Swapping side chains on a minibinder for a gammaproteobacterial host attachment protein

The surface covered by the binder ran across several strands, the end of a helix, nearby loops and the N-terminus of a host attachment protein from Gammaproteobacteria. All structures and outcomes here came from computation, with nothing measured at the bench.

Target: MTTTWVLVADSSRARLFSVEKALAPLREIEAFINPEGRARTQDLVSDRQGRSPGNGPNMDYDIAPKRQLAIQFAKEISEHLKNGRIAGLFSKLYIAAAPSFLGLLRGELDARTAELVVETVSKDLTQLEPKEIRRHLPERL

Starting binder, 83 residues: DRAFRRFVRYFRALSKIPEDDPLYEKYREIYEKIRELQGPLIRKGYRGLTEEQRRLLREIVIELYPVYRKYRRRRRRRRRRRR

This is the structural model for those sequences.
């Protein structure tokens, strides 16, 4: 029994699946949620900004928190995958992610984890049921 | 850490056991205990495990060892006969 993992992600959430056999269905083993970017953006540009007397010019320059949260989320996912690799929990990895987030993930993966990536799918499949996700992947995993 | 290295070594070898192997059912019983640690290992790594979780890991290693040893011994015998 070779353990294959499938990561399905976008900038808001990630779902991690295992596959026990080449033709087996996906079994979800973990899920990760990026803290709501809307809540963090709201804090930076919220109603409170009108209460700060003139100390906000740098806040306008810093109002791209969504991308910073996505980068942090990609780093967190990369660390989770590294931990799984080190613990021997998988030997092959497939990644399906929204195109822009896939780029962030690739930039954050360490070399040893990246070597285990068999294939990537540049699609946001996070909302799909496991059976639907499975159809976007090779028949044999 | 020695227990963690043994866990990784034994688990990697035993995860390859085919379903028709006589050792498969015993491995599956131990695997259910391993599932309790998968989340913590993924999220925190070995160094982030609590002492209770590290104790469970050591117990799993103790249980895996006899299964690992039998599986390796049988694979060595099969290779000799087929060569």
């Amino acid at each position: 029994m070779t353990t294959t993992w499938v990561l399905v992600a976008d900038s808001s959430r990630a779902r991690l699946f295992s596959v026990e056999k080449a033709l087996a269905p996906l079994r979800e083993i973990e899920a990760f949620i990026n803290p709501e970017g809307r809540a963090r953006t709201q804090d930076l540009v919220s109603d409170r900004q009108g209460r700060s007397p003139g100390n906000g010019p740098n806040m306008d320059y810093d109002i791209a928190p969504k991308r910073q949260l996505a980068i942090q989320f990609a780093k967190e996912i990369s660390e989770h995958l590294k931990n799984g690799r080190i613990a021997g929990l998988f030997s092959k990895l497939y990644i399906a992610a929204a195109p822009s987030f896939l780029g962030l993930l690739r930039g954050e993966l360490d070399a040893r984890t990246a070597e285990l990536v068999v294939e990537t799918v540049s699609k946001d499949l996070t909302q799909l049921e496991p059976k639907e996700i499975r159809r976007h992947l090779p028949e044999r995993l | 850490d020695r227990a963690f290295r043994r866990f990784v070594r034994y688990f990697r070898a035993l995860s390859k056991i085919p379903e028709d192997d006589p050792l498969y059912e015993k491995y599956r019983e131990i695997y259910e205990k391993i599932r309790e640690l998968q989340g913590p290992l993924i999220r925190k790594g070995y160094r982030g495990l609590t002492e209770e979780q590290r104790r469970l890991l050591r117990e799993i290693v103790i249980e895996l060892y006899p299964v690992y040893r039998k599986y390796r011994r049988r694979r060595r015998r099969r290779r000799r006969r087929r060569r």

Each variant was compared with the parent, meaning the best design up to that point. Swapped residues belong to the binder, and the partners they touch belong to the target.

1. Arg12→Lys/Glu19→Asn/Tyr24→Phe. Arg12 hydrogen-bonded to the Arg85 backbone and lay against Gly88, Glu19 formed a salt bridge with Lys21, and Tyr24 grazed Met1. The model said these swaps greatly weakened the interface, leaving no reliable pose. Losing the charge pair may have contributed.

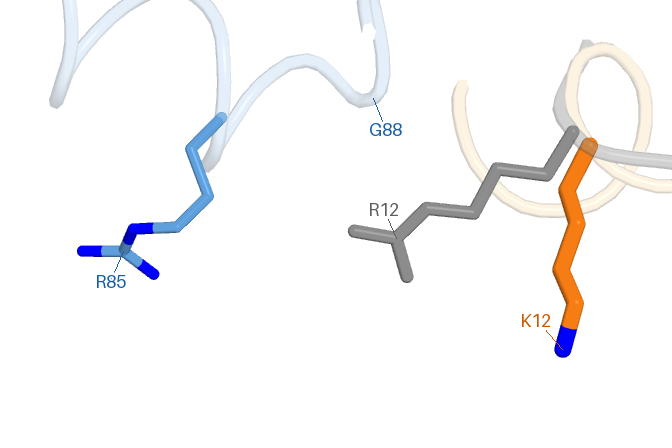
Arg12→Lys overlaid on the parent's pose near target Arg85 and Gly88, with the old side chain gray, the new one orange and target residues blue. In every panel, a dashed line is a polar contact in that particular model; the text counts only contacts that most of the models share.

2. Phe7→Arg/Ser15→Tyr/Tyr24→Ile. Phe7 brushed Ala87, Ser15 shared a backbone hydrogen bond with Met1, and Tyr24 grazed Met1. On this prediction, binding would be far weaker, and the binder could not be placed with confidence. Perhaps tyrosine was too bulky beside the target's N-terminus.

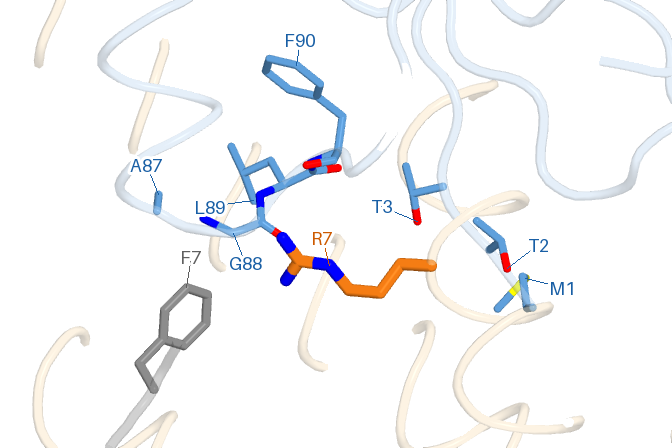
Phe7→Arg overlaid on the parent's pose near target Met1 and Ala87.

3. Gln38→Ile/Ile42→Val/Gly45→Asn. Gln38 rested on Leu89, and Gly45 skimmed Asn83. Ile42 nestled against Trp5, Glu30, Phe32 and His80, with backbone hydrogen bonds to His80 and Asn83. The swaps were predicted to make the binder much less potent, with no dependable pose. Valine, a carbon shorter, may have underfilled that largely aromatic pocket.

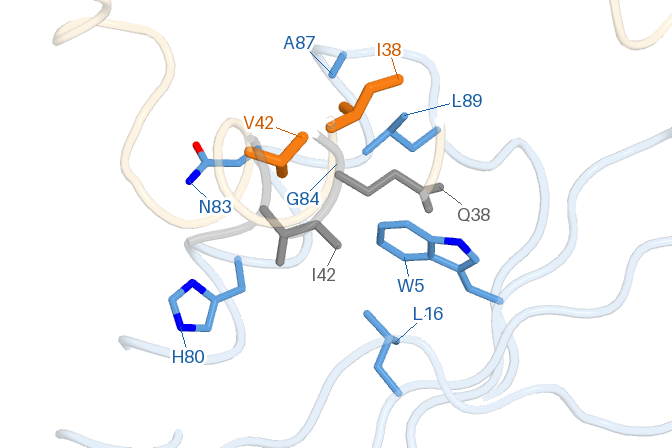
Ile42→Val/Gln38→Ile overlaid on the parent's pose near target Trp5, His80 and Leu89.

4. Phe11→Thr/Gly39→Asn/Ile42→His. Phe11 covered Gly88 and Leu89, Gly39 just reached Glu30, and Ile42 filled the pocket. The modelled interface was much weaker, and docking was uncertain. Two hydrophobic contacts had turned polar at once, a plausible cause.

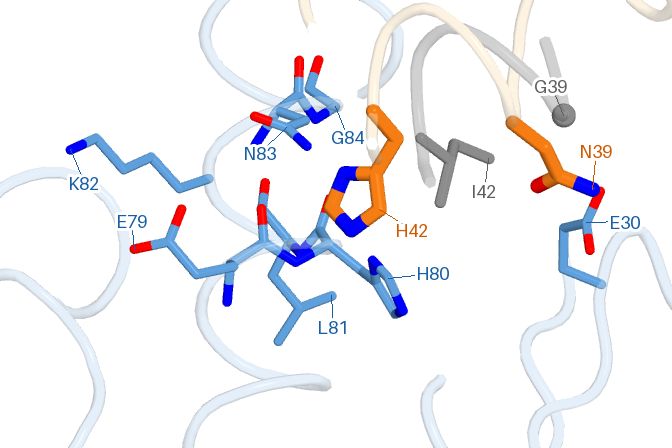
Ile42→His/Gly39→Asn overlaid on the parent's pose near target Glu30 and His80.

5. Phe4→Ile/Ile42→Phe/Arg43→Ala. Phe4 lay on Ile86 and Ala87. Next to the pocket-filling Ile42, Arg43 paired with Glu30, hydrogen-bonded to the Ala31 backbone and leaned on Phe32 and His80. Predicted binding fell sharply, and no convincing pose emerged. Phenylalanine may have crowded the pocket, while alanine could not replace arginine's polar bonds.

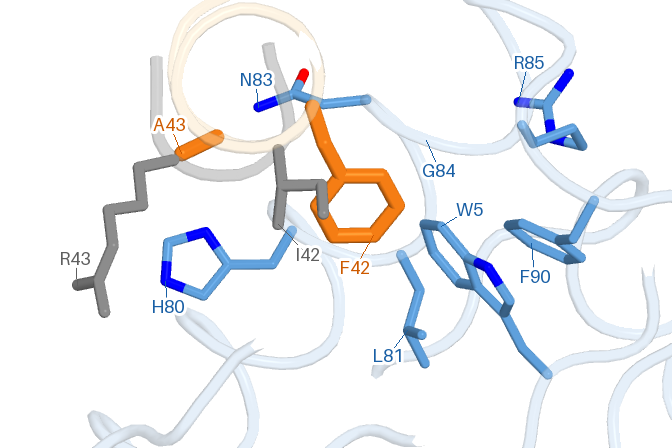
Ile42→Phe/Arg43→Ala overlaid on the parent's pose near target Trp5 and His80.

6. Arg12→Gln/Ser15→Gln/Gln38→Glu. Arg12 and Ser15 bonded to the backbones of Arg85 and Met1 respectively, and Gln38 touched Leu89. The swaps rendered the binder more potent in the model, and this variant became the parent. Gln12 kept only the Gly88 contact, Gln15 hydrogen-bonded to Thr3 and the Gly88 backbone, and Glu38 formed a salt bridge with Arg27. The binder's Tyr31 also gained hydrogen bonds to Glu20 and Arg27. The added polar bonds probably outweighed those lost, though no swap could be credited alone.

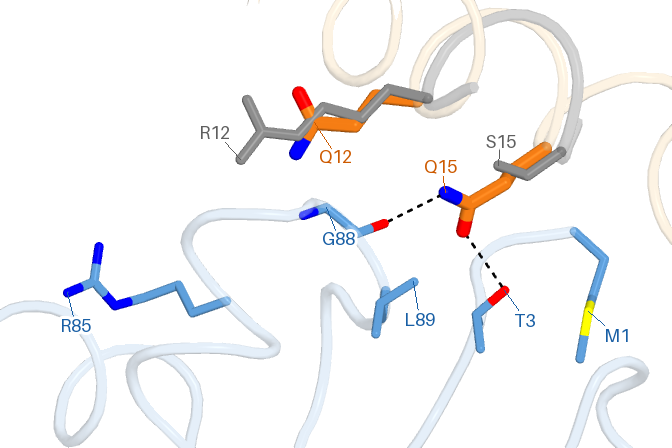
Ser15→Gln/Arg12→Gln beside target Met1, Thr3, Arg85 and Gly88.

7. Gly39→Asn/Leu41→Met/Arg43→Lys. Gly39 skimmed Glu30, Leu41 sat on Ala87, and Arg43 held Glu30, Ala31 and Phe32. The model said the interface was greatly weakened. Asn39 bonded to Glu30 and the Ile29 backbone, and Met41 added Leu89. Lys43 kept the salt bridge but lost Ala31 and Phe32, and the binder's Ile42 lost its Glu30 contact and its bond to His80. The new contacts apparently could not offset disturbance around the pocket.

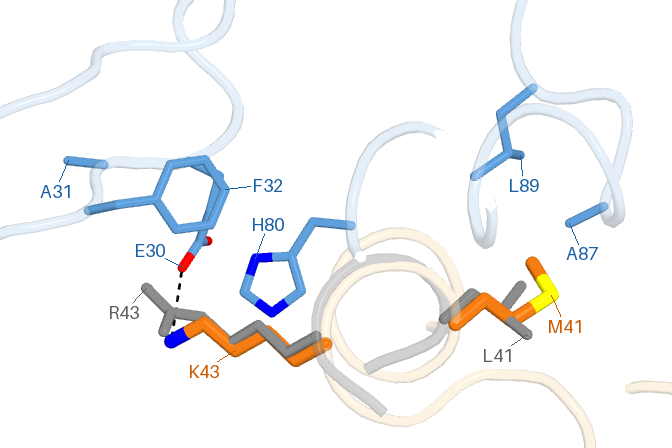
Arg43→Lys/Leu41→Met beside target Glu30, Ala31, Phe32, Ala87 and Leu89.

8. Lys16→Met/Ile42→Leu/Arg43→Met. Lys16 grazed Met1, Ile42 now also touched Leu16 and Leu89, and Arg43 gripped Glu30 and Ala31. On this prediction, binding would be weaker. Met16 made no lasting contact, and Leu42 stayed in the pocket but lost Leu89. Met43 lay against Glu30, Phe32 and His80 without arginine's polar bonds, and the binder's Gln15 let go of Thr3. Those lost bonds were a likely cost.

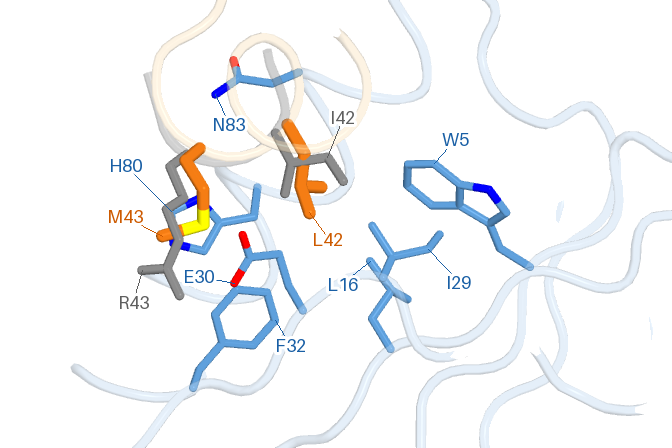
Ile42→Leu/Arg43→Met beside target Trp5, Leu16, Glu30, Phe32 and His80.

9. Val8→Ala/Phe11→Leu/Leu64→Met. Val8 touched Ala87, Phe11 covered Gly88 and Leu89, and Leu64, on the third helix, had no steady partner. The binder was predicted to be more potent, and this variant became the parent. All three positions kept their contacts, or lack of them. Elsewhere on the binder, Gln15 gained Ser91 and bonded to Thr3 through that residue's backbone, Arg28 lost its salt bridge to Glu20, Leu41 left Ala87, and Glu38 came near the like-charged Glu20. Smaller side chains may have let the first helix settle, but the contacts gave no clear explanation.

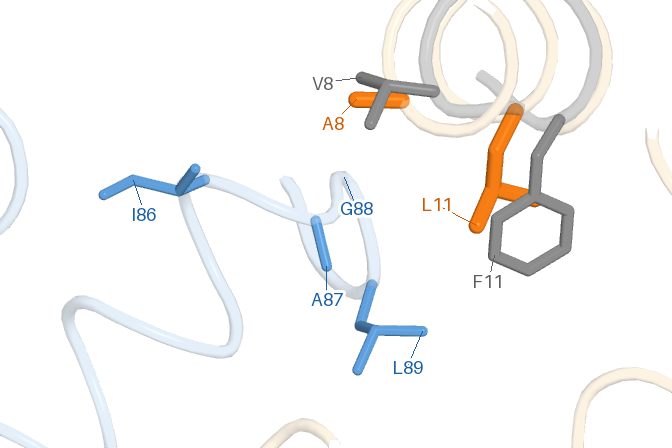
Phe11→Leu/Val8→Ala against target Ile86, Ala87, Gly88 and Leu89.

10. Phe7→Leu/Glu38→Val/Leu41→His. Phe7 brushed Ala87, Glu38 paired with Arg27, and Leu41 rested on Leu89. The computed interface was far weaker, with no trustworthy pose. Valine could not form the salt bridge, and histidine was probably a poor partner for Leu89.

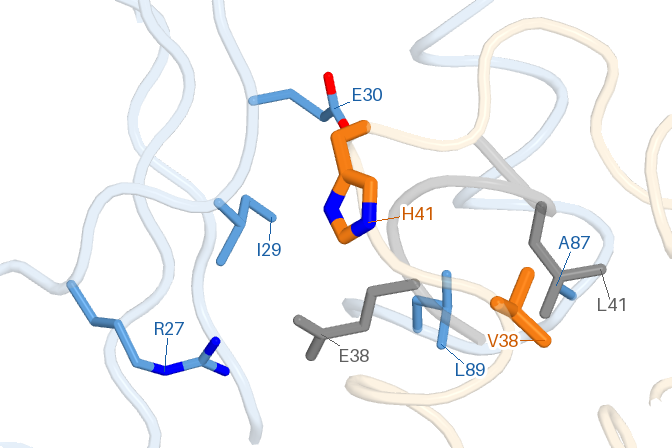
Glu38→Val/Leu41→His overlaid on the parent's pose near target Arg27 and Leu89.

11. Leu11→Ala/Glu38→Val/Leu41→Glu. Both leucines pressed on Leu89, and Glu38 paired with Arg27. Binding would be much weaker on this prediction, which left the binder's placement uncertain. Besides removing the salt bridge, the swaps likely stripped Leu89 of its hydrophobic cover and put a charge beside it.

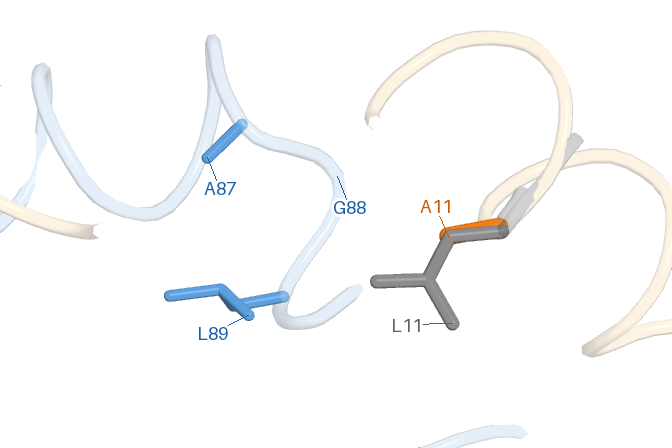
Leu11→Ala overlaid on the parent's pose near target Gly88 and Leu89.

12. Phe4→Tyr/Arg28→Lys/Gly39→Lys. Phe4 lay on Ile86 and Ala87, while Arg28 and Gly39 only skimmed Glu20 and Glu30 respectively. Predicted potency dropped steeply, and no reliable pose remained. Two swaps were conservative, so crowding by Lys39 was one possible cause.

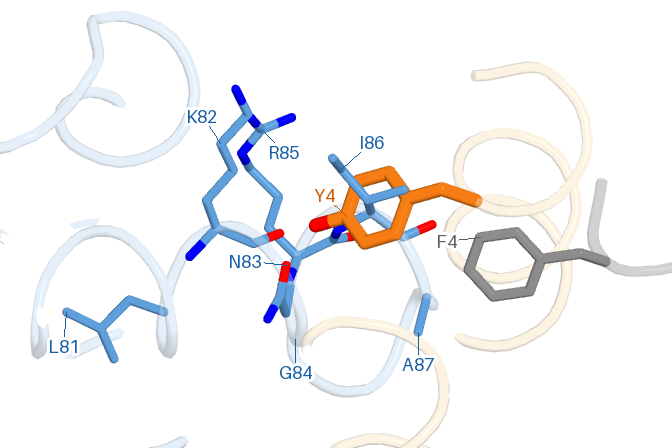
Phe4→Tyr overlaid on the parent's pose near target Ile86 and Ala87.

13. Lys16→His/Tyr24→Glu/Arg43→Glu. Lys16 grazed Met1 and Thr2, Tyr24 leaned on Lys21, and Arg43 paired with Glu30. The model said the interface was severely weakened and could not dock the binder confidently. Reversing the charge at 43 probably turned attraction to Glu30 into repulsion.

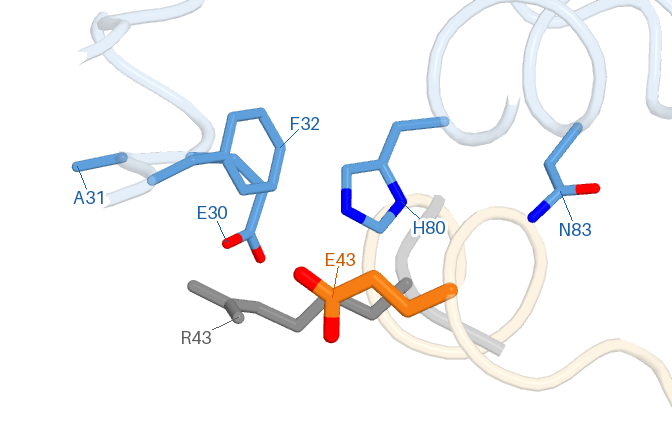
Arg43→Glu overlaid on the parent's pose near target Glu30, Ala31 and Phe32.

14. Phe7→Tyr/Tyr31→Thr/Glu38→Asn. Phe7 brushed Ala87, Tyr31 hydrogen-bonded to Glu20 and Arg27, and Glu38 paired with Arg27. Binding was predicted to be far weaker, with no credible pose. The shorter, neutral replacements at 31 and 38 probably could not hold Arg27.

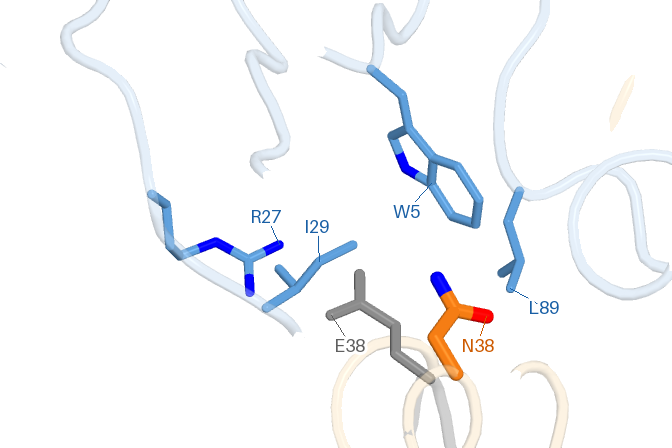
Glu38→Asn overlaid on the parent's pose near target Arg27, Ile29 and Leu89.

15. Gln15→Thr/Glu38→Ala/Gly39→Arg. Gln15 bonded to Ser91 and the backbones of Thr3 and Gly88, Glu38 held Arg27, and Gly39 skimmed Glu30. The modelled binder became much less potent and lacked a dependable pose. Threonine likely fell short of glutamine's partners, and alanine removed the salt bridge.

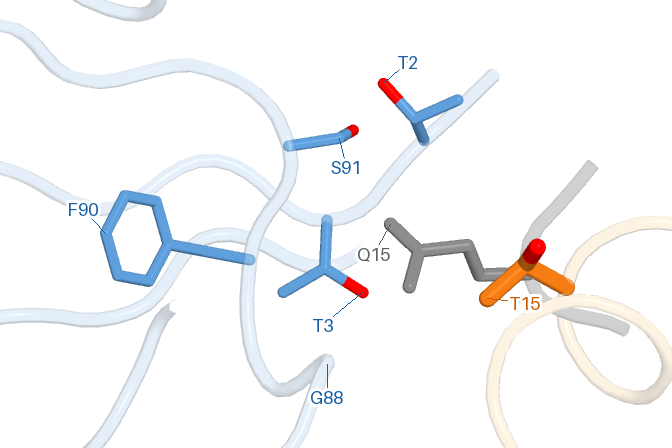
Gln15→Thr overlaid on the parent's pose near target Thr3, Gly88 and Ser91.

16. Phe4→Met/Ala8→Ser/Glu19→Gln. Phe4 and Ala8 shared Ala87, with Phe4 also on Ile86, and Glu19 rested on Lys21. The model gave a far weaker interface and no convincing placement. A flexible methionine and a polar serine may have covered that nonpolar patch less well.

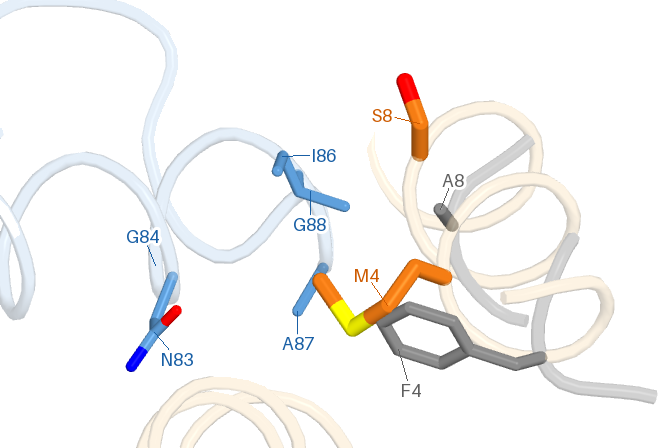
Phe4→Met/Ala8→Ser overlaid on the parent's pose near target Ile86 and Ala87.

17. Tyr24→Val/Arg28→Ile/Arg35→Lys. Tyr24 leaned on Lys21, Arg28 skimmed Glu20, and Arg35 lay against the like-charged Arg27. On this prediction, binding would be much weaker. Lys35 stayed against Arg27, while Val24, Ile28 and the binder's Ile17 and Tyr27 all met Met1. The binder's Tyr31 lost its bonds to Glu20 and Arg27, and its Gln15 lost Ser91. The interface seemed to have shifted toward Met1 at the expense of those bonds.

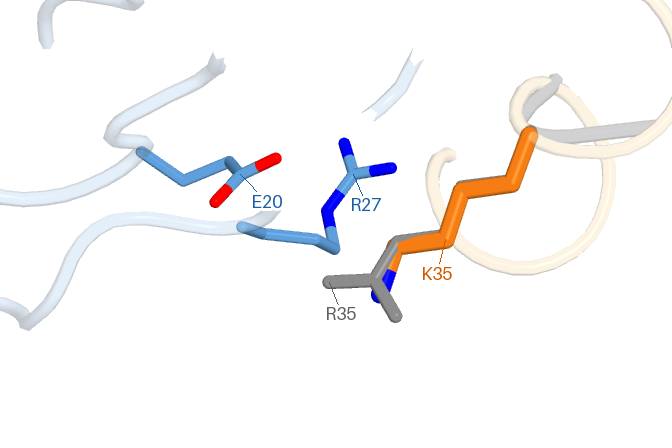
Arg35→Lys beside target Glu20 and Arg27.

The best design was variant 9, carrying Val8→Ala/Phe11→Leu/Arg12→Gln/Ser15→Gln/Gln38→Glu/Leu64→Met. It had a confidently modelled interface and was predicted to bind better than the start.

Final binder: DRAFRRFARYLQALQKIPEDDPLYEKYREIYEKIRELEGPLIRKGYRGLTEEQRRLLREIVIEMYPVYRKYRRRRRRRRRRRR

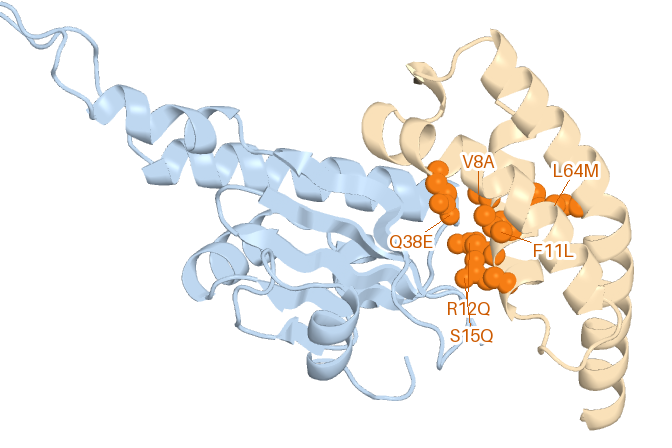
The final complex, with the target pale blue, the binder pale orange and side chains differing from the start as orange spheres.

Since swaps always came in threes, the preferences at single positions remain inferences. The predictions favored binder Ile42 in the pocket of target Trp5, Leu16, Phe32 and His80, with binder Arg43 next door holding both Glu30 and the Ala31 backbone. Target residues 86 to 89 suited nonpolar cover from binder Phe4, Ala8, Leu11 and Leu41. The polar edges favored side chains with reach: binder Gln15 for target Thr3, Gly88 and Ser91, binder Tyr31 for Glu20 and Arg27, and binder Glu38 for Arg27.

On the binder, the predictions argued against any side chain at Gly39, even conservative swaps at 42 and 43, an acid facing target Glu30, polar residues at 8, 11 or 41, and shorter residues in place of Gln15, Tyr31 or Glu38.